Minibinder mutations against a Pseudomonadota AAA+ ATPase domain-containing protein

The chemical problem at this site is how to cover greasy side chains while also satisfying the polar groups among them. The target, an AAA+ ATPase domain-containing protein from Pseudomonadota, presents a leucine-rich strand with backbone groups available for hydrogen bonding, beside a helix and loops of mixed polarity.

Target sequence: MKTNNAVDAARLSLLLNELRLPAIKVMWPQFAEQADKEGWHAARFLAAITEHELAERDRRRIERHLAEARLLPGKTLDAFEFEAVPMISKAQVMAITAGDSWLEKGANLLLFGPPGGGKSHLASAIGLALIENGWRVMFTRTTDLVQKLQVARRELGLEAAINRLDRFHLLILDDLAYVTKDQAEWLLCTSRRVAKDNSGLPLPSPLLILR

Starting minibinder, 94 residues: MLLRRGRAYNADGNLLFQISVYEDDDGKLDVYLEYPLPDGTPGLGLKYEGLDFESAEDAQDFLIEFALEDSDDDDITIEYEDSEAYRRRLRRNR

Predicted starting complex, target first:
Amino acid sequence: MKTNNAVDAARLSLLLNELRLPAIKVMWPQFAEQADKEGWHAARFLAAITEHELAERDRRRIERHLAEARLLPGKTLDAFEFEAVPMISKAQVMAITAGDSWLEKGANLLLFGPPGGGKSHLASAIGLALIENGWRVMFTRTTDLVQKLQVARRELGLEAAINRLDRFHLLILDDLAYVTKDQAEWLLCTSRRVAKDNSGLPLPSPLLILR
Amino acid sequence: MLLRRGRAYNADGNLLFQISVYEDDDGKLDVYLEYPLPDGTPGLGLKYEGLDFESAEDAQDFLIEFALEDSDDDDITIEYEDSEAYRRRLRRNR
Repeated sequence: MKTNNAVDAARLSLLLNELRLPAIKVMWPQFAEQADKEGWHAARFLAAITEHELAERDRRRIERHLAEARLLPGKTLDAFEFEAVPMISKAQVMAITAGDSWLEKGANLLLFGPPGGGKSHLASAIGLALIENGWRVMFTRTTDLVQKLQVARRELGLEAAINRLDRFHLLILDDLAYVTKDQAEWLLCTSRRVAKDNSGLPLPSPLLILR
Repeated sequence: MLLRRGRAYNADGNLLFQISVYEDDDGKLDVYLEYPLPDGTPGLGLKYEGLDFESAEDAQDFLIEFALEDSDDDDITIEYEDSEAYRRRLRRNR
């Protein structure tokens, strides 16, 4: 009895490696113990371990996309002080983070308001939530991106740099007001991204969220 | 060109937010959602670019869904104002 179980477990481990099911390989003994204790039918057990593998694949994908996004550390929606910005509702932020109301439709979003009003925190928090919903995002200061692309142009690597940007569904450009109008136009044209002229906006320091 | 504006007020008469719908030279709609501060200075605002709505009313309804609080108990009144140019357009299309 125990000898047969040990042989089957060793064989299963090898099969799970060959099939590339690492989350099941780590966790199947715990699921099996629970299934035995609670009397699960085989279909329920199979569903539980396969759902776990899918959940772990999603978690690892989100981790990779989060690492490449360069979001502000610790700037989550849970950490955002909505009382300090009383005029924006949590429901509005949740709708923006789903992305289907604007980002799927190819729209751009500008956040504008006074300096120190939490725009960068909010944009980073929105970026995190969008990544969790399957969007690929990059957060960067506008000046840093312009400089990086200009260096790439001098080194004859501009097309490669632009192709790396194209893998993101969304660019979040912070500190847009710190570049000249010509630099902003060059960036948008070179990256083949489109935004309207925002020179007439009444508020300082707009933050541009581009598709 | 401004087509329509909507202002949302609470039961105490305080302005909660303002929605403005503009038409650009290409006939596409720009939609602004603004939360002015109590002293009238600009607060946080959102501008959506590149949404393709069939009418200014559809654009406004889109934003109202996102602008309202989750609280179901608040009495919110929305005042609508069509620009004169937009009112003329609506009359011609009837």

The binder's fourth strand pairs with target Asn108, Leu110 and Phe112, while its first helix lies against target Ala91, Gln92, Ala95 and Ser101. All structures here are computed, and every outcome comes from comparing predicted interfaces rather than from measurement.

1. The first round combines p.Lys47Glu and p.Glu49Val in the fourth strand, where the old residues pair with and rest against target Leu110 and Asn108, respectively. Bottom line: predicted binding is about the same, and the parent sequence, meaning the best so far, stays. The pose changes, however. Binder Glu47 takes over the pairing with target Asn108 and forms a salt bridge to target Arg211, while Val49 only grazes target Arg192. The new contacts may offset those lost.

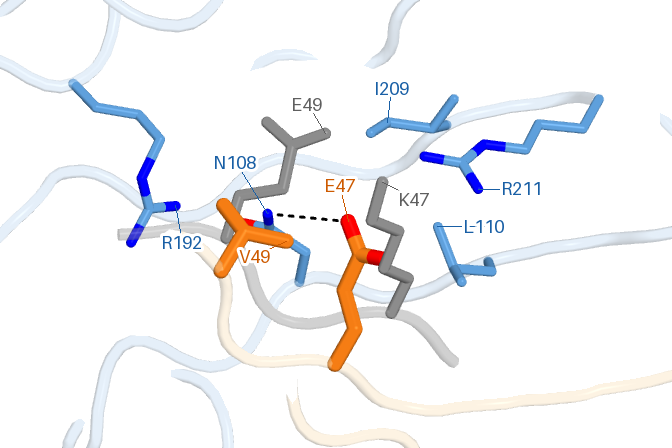
Mutations p.Lys47Glu and p.Glu49Val, with the old binder overlaid on the new pose, old side chains gray, new ones orange, and target residues including Asn108, Leu110 and Arg211 blue. Each close-up shows one of several predicted models, with close polar atoms joined by dashes; the discussion ignores those that don't recur across predictions.

2. Mutations p.Leu46Tyr and p.Tyr48Met replace a leucine touching target Leu109 and Leu111 and a tyrosine touching target Trp102 and Leu109. Following these changes, the target is predicted to be bound less well than by the parent sequence. No reliable pose emerges. Crowding at 46 or loss of the ring at 48 could be responsible.

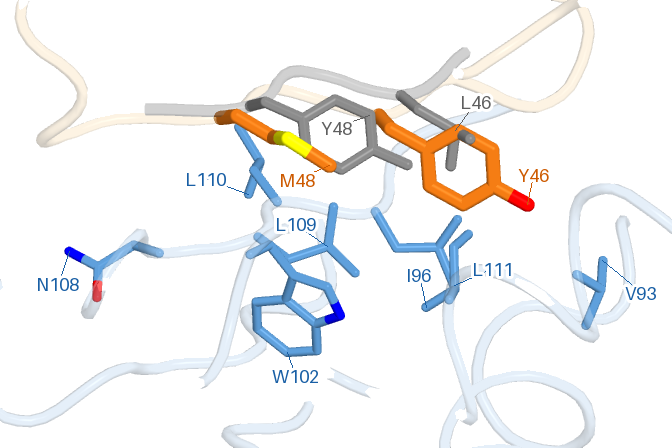
Mutations p.Leu46Tyr and p.Tyr48Met with target Trp102, Leu109 and Leu111.

3. Mutation p.Gly45Leu adds a side chain where the binder backbone hydrogen-bonds to target Phe112. The variant is expected to be far less able to bind, and it has no dependable placement. A leucine probably needs more room than the paired strands leave here.

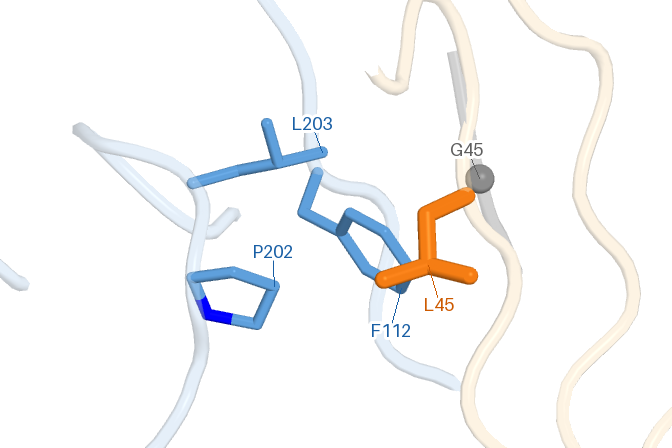
Mutation p.Gly45Leu overlaid on the parent pose, with target Phe112, Pro202 and Leu203.

4. Mutation p.Tyr32Glu replaces a third-strand ring that rests on target Phe112. The predicted outcome for engagement of the target is a large improvement, and this becomes the parent sequence. Glu32 still touches that phenylalanine. Binder Leu46 now reaches target Ile96, and binder Phe66 gains contact with target Ala91 and a backbone hydrogen bond to target Ser89, while binder Glu49 loses a side-chain hydrogen bond with target Asn108. Perhaps the smaller, flexible residue lets the whole interface settle.

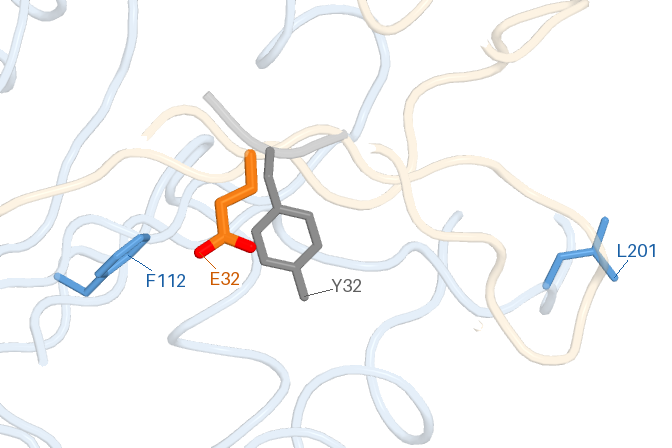
Mutation p.Tyr32Glu with target Phe112 and Leu201.

5. Mutation p.Tyr48Phe removes the hydroxyl from the ring lying against target Trp102 and Leu109. It would seem to leave predicted affinity about where it was, so Tyr48 stays. Phenylalanine keeps both contacts, with some reshuffling along the target helix, which suggests that the hydroxyl is dispensable.

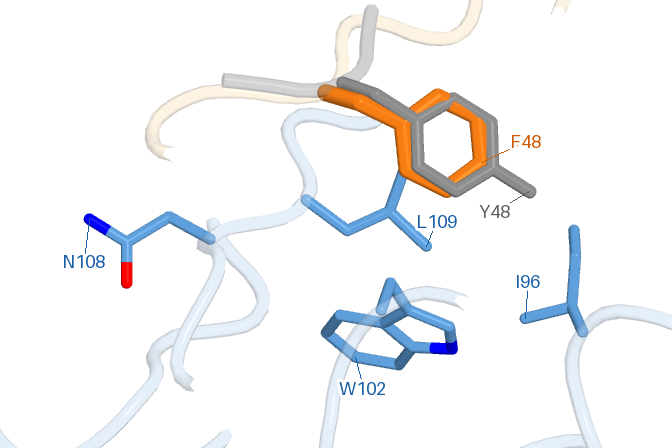
Mutation p.Tyr48Phe with target Ile96, Trp102 and Leu109.

6. This round pairs p.Leu46Lys with p.Phe62Met. Binder Leu46 sits among target Ile88, Gln92, Ile96 and Leu109, and Phe62, in the binder helix, touches target Ser101. The variant behaves in the model as a severely compromised binder without a settled pose. Burying a charge in that largely greasy cluster is the likely cost, though the methionine may contribute.

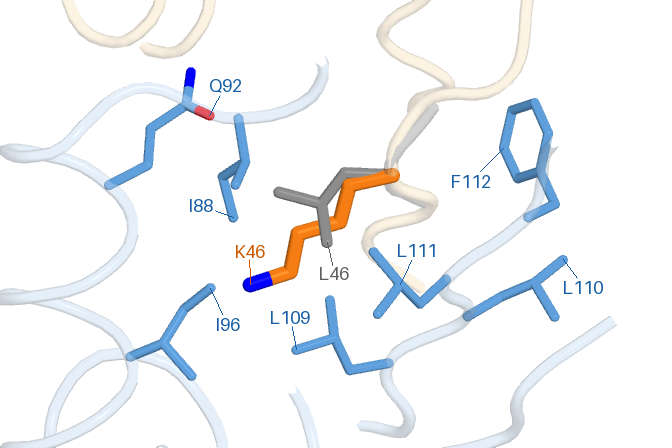
Mutation p.Leu46Lys overlaid on the parent pose, with target Ile88, Gln92, Ile96 and Leu109.

7. Mutations p.Gly45Val and p.Phe66Gln alter the glycine paired with target Phe112 and a helix residue covering target Ala91, Gln92 and Ala95. Bottom line: poorer predicted binding. Val45 keeps the backbone bond and touches target Phe112, but binder Glu32 and Glu34 lose contact with that residue. Gln66 retains target Ala95 and hydrogen-bonds to target Ser101. Either bulk at 45 or reduced nonpolar cover at 66 could explain the loss.

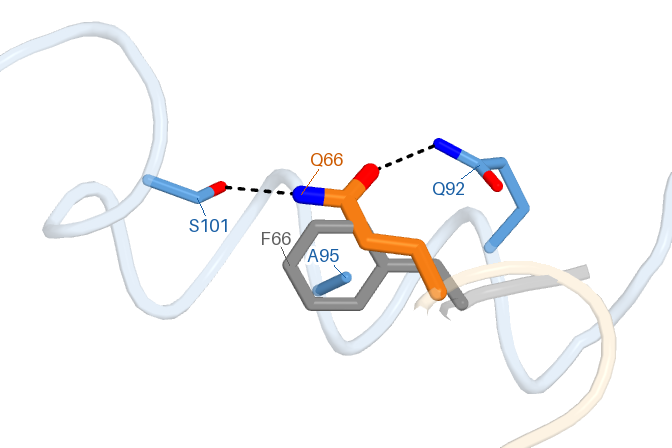
Mutation p.Phe66Gln, with the old binder overlaid on the new pose, beside target Gln92, Ala95 and Ser101.

8. Mutation p.Glu49Gln neutralizes a residue whose backbone pairs with target Asn108. Following it, the target is expected to be bound about as well as by the parent sequence, which is retained. Gln49 keeps the pairing and adds contact with target Leu110, so the charge appears unimportant.

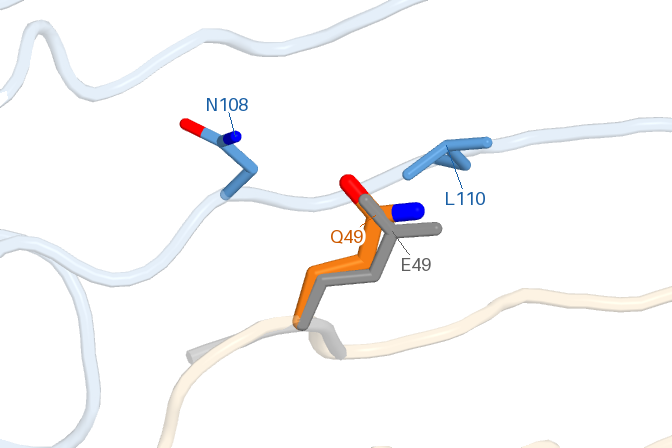
Mutation p.Glu49Gln with target Asn108 and Leu110.

9. Mutation p.Leu51Met changes a loop residue resting on target Lys105 and Ala107. The variant is predicted to be roughly as able to bind and is not carried forward. Met51 keeps target Ala107 and trades target Lys105 for Trp102, while a few contacts elsewhere lapse. Either nonpolar side chain seems adequate here.

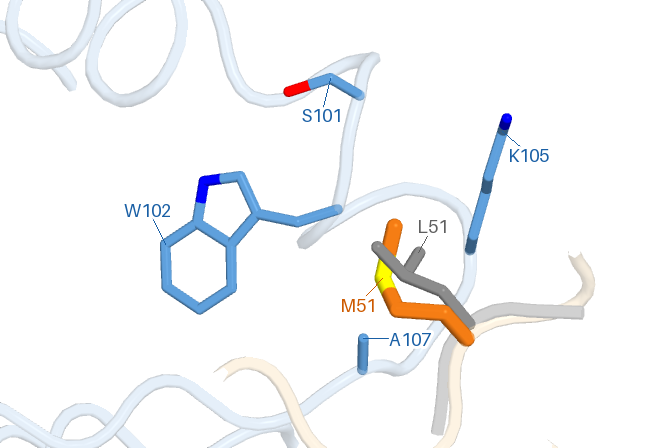
Mutation p.Leu51Met with target Trp102, Lys105 and Ala107.

10. Mutations p.Lys47Tyr and p.Tyr48Thr change strand neighbors, the first touching target Leu110 and the second target Trp102 and Leu109. The computed outcome for engagement is a large loss, with no trustworthy pose. Threonine is probably too short to replace the ring, although its effect is not isolated.

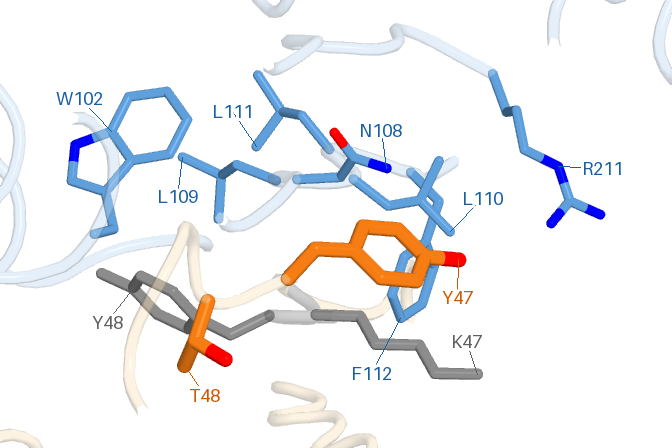
Mutations p.Lys47Tyr and p.Tyr48Thr overlaid on the parent pose, with target Trp102, Leu109 and Leu110.

11. Mutation p.Lys47Arg swaps the basic residue that pairs with and leans on target Leu110. Modelled affinity would seem essentially unchanged, so lysine stays. Arginine makes the same contacts, presumably because it offers the same backbone and a similar aliphatic stem.

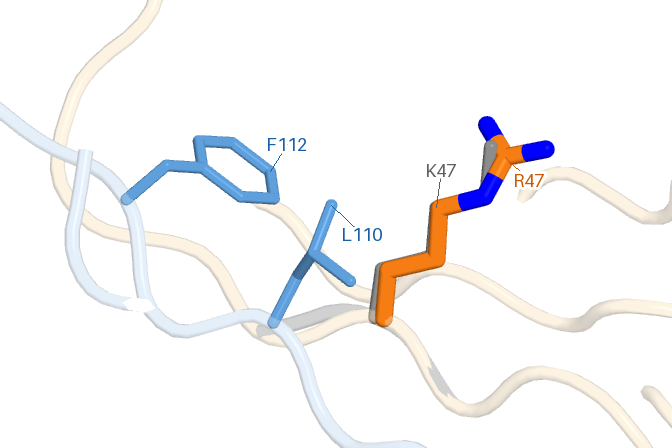
Mutation p.Lys47Arg with target Leu110 and Phe112.

12. Mutation p.Leu46Val shortens the side chain among target Ile88, Gln92, Ile96 and Leu109. In the prediction, the variant binds much like the parent sequence, which stands. Val46 loses both isoleucines but keeps the other two partners, and binder Leu37 picks up target Met87. A smaller aliphatic residue apparently suffices.

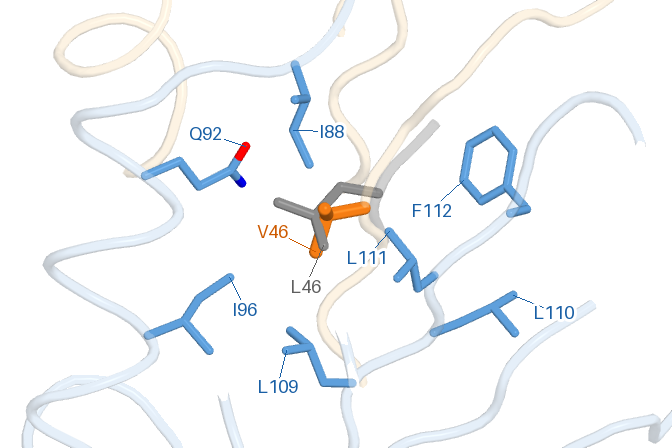
Mutation p.Leu46Val with target Ile88, Gln92, Ile96 and Leu109.

13. Mutations p.Tyr48Thr and p.Glu49Gly replace the ring on target Trp102 and Leu109 and the residue paired with target Asn108. Bottom line: far poorer predicted binding, and the binder cannot be placed reliably. This second result with Thr48 points toward the missing ring, but glycine could also loosen the strand.

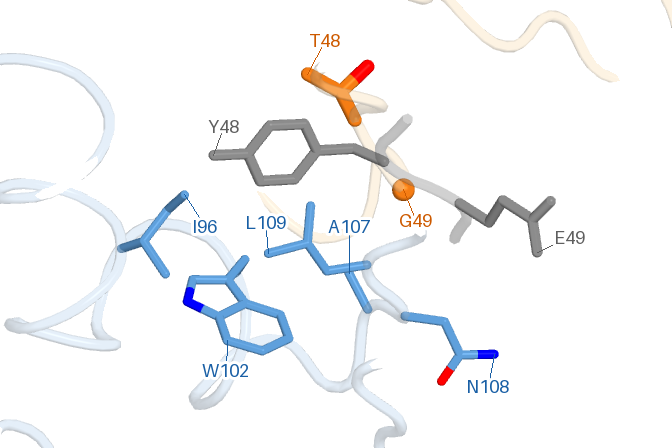
Mutations p.Tyr48Thr and p.Glu49Gly overlaid on the parent pose, with target Trp102, Asn108 and Leu109.

14. Mutation p.Leu63Phe enlarges a helix residue that only brushes target Gln92. Following it, the target is predicted to be bound worse than by the parent sequence. Phe63 finds no consistent partner on the target. Binder Tyr35 gains a hydrogen bond to target Gln92, and binder Leu51 loses target Lys105. These shifts do not clearly explain the result.

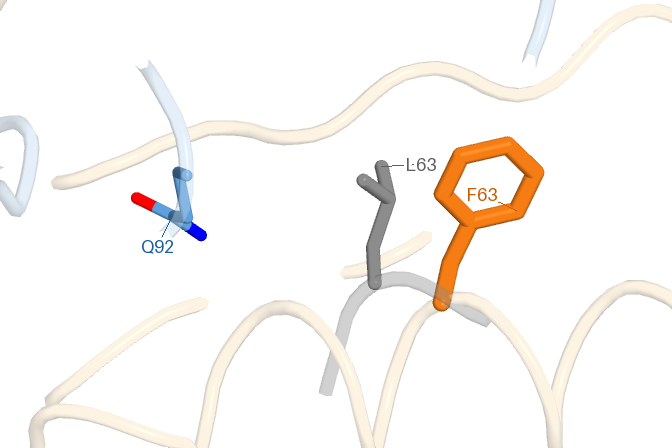
Mutation p.Leu63Phe with target Gln92.

15. Mutation p.Glu49Tyr puts a ring on the position paired with target Asn108. The variant is expected to be about as able to bind, and Glu49 stays. Tyr49 keeps the backbone bond and lies against target Asn108 and Leu110 without evident benefit, suggesting that this position contributes mainly through its backbone.

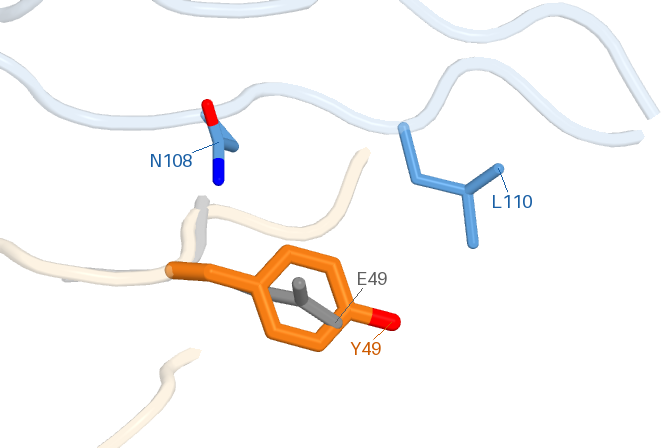
Mutation p.Glu49Tyr with target Asn108 and Leu110.

16. Mutations p.Lys47Val and p.Phe62Glu replace the strand residue on target Leu110 and the helix residue on target Ser101. The predicted outcome for engagement is a large loss, with no well-defined pose. Glutamate may be poorly accommodated where the ring sat, but a cost from valine cannot be excluded.

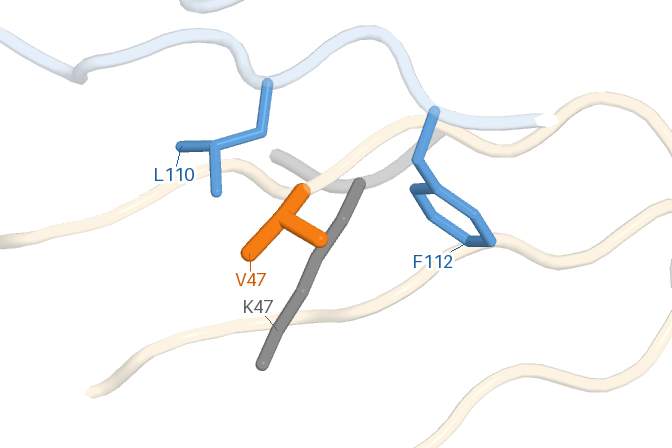
Mutation p.Lys47Val with target Leu110 and Phe112.

17. Mutations p.Glu34Ala and p.Leu44Ser trim a third-strand residue on target Phe112 and a fourth-strand residue touching target Met87, Gly113, Pro114 and Lys119. Together they would seem to leave predicted affinity higher, and the variant becomes the parent sequence. Ala34 still touches target Phe112, Ser44 keeps only target Met87, and a few contacts elsewhere disappear. Lost contacts do not explain a gain. Relief of crowding is possible, and neither mutation can be credited alone.

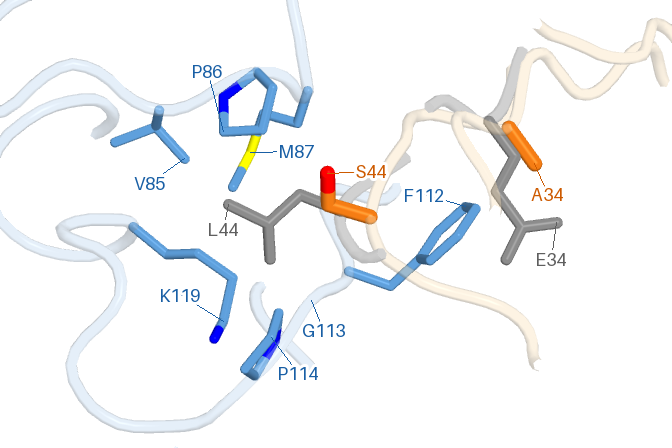
Mutations p.Leu44Ser and p.Glu34Ala with target Met87, Phe112, Pro114 and Lys119.

The best design in the series carries p.Tyr32Glu, p.Glu34Ala and p.Leu44Ser. It is predicted to bind far better than the start, with a confidently modelled interface.

Final sequence: MLLRRGRAYNADGNLLFQISVYEDDDGKLDVELAYPLPDGTPGSGLKYEGLDFESAEDAQDFLIEFALEDSDDDDITIEYEDSEAYRRRLRRNR

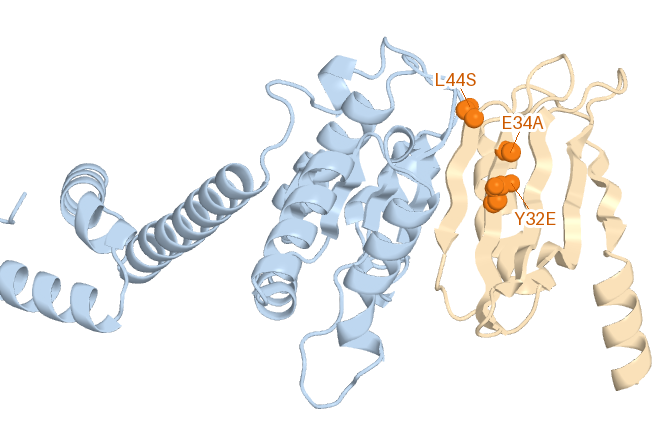
The whole final complex, with the target pale blue, the binder pale orange and side chains that differ from the start as orange spheres.

For this target, the predictions favor a binder strand whose positions 45, 47 and 49 pair through the backbone with target Phe112, Leu110 and Asn108. Glycine is preferred at 45, whereas 47 accepts lysine or arginine and 49 accepts glutamate, glutamine or tyrosine. Between them, the favored residues are leucine or valine at 46, against target Leu109, and tyrosine or phenylalanine at 48, against target Trp102 and Leu109. Nearby, the models prefer glutamate to tyrosine at binder position 32, along with the small pair Ala34 and Ser44.

In the binder helix, Phe62 and Phe66 are the safer choices for covering target Ser101 and the target helix, though neither is changed alone. The clearest things to avoid are leucine at 45 and phenylalanine at 63. On the weaker evidence of paired mutations, the predictions also disfavor valine at 45, a charge at 46 or 62, a large ring at 46, and loss of the ring at 48.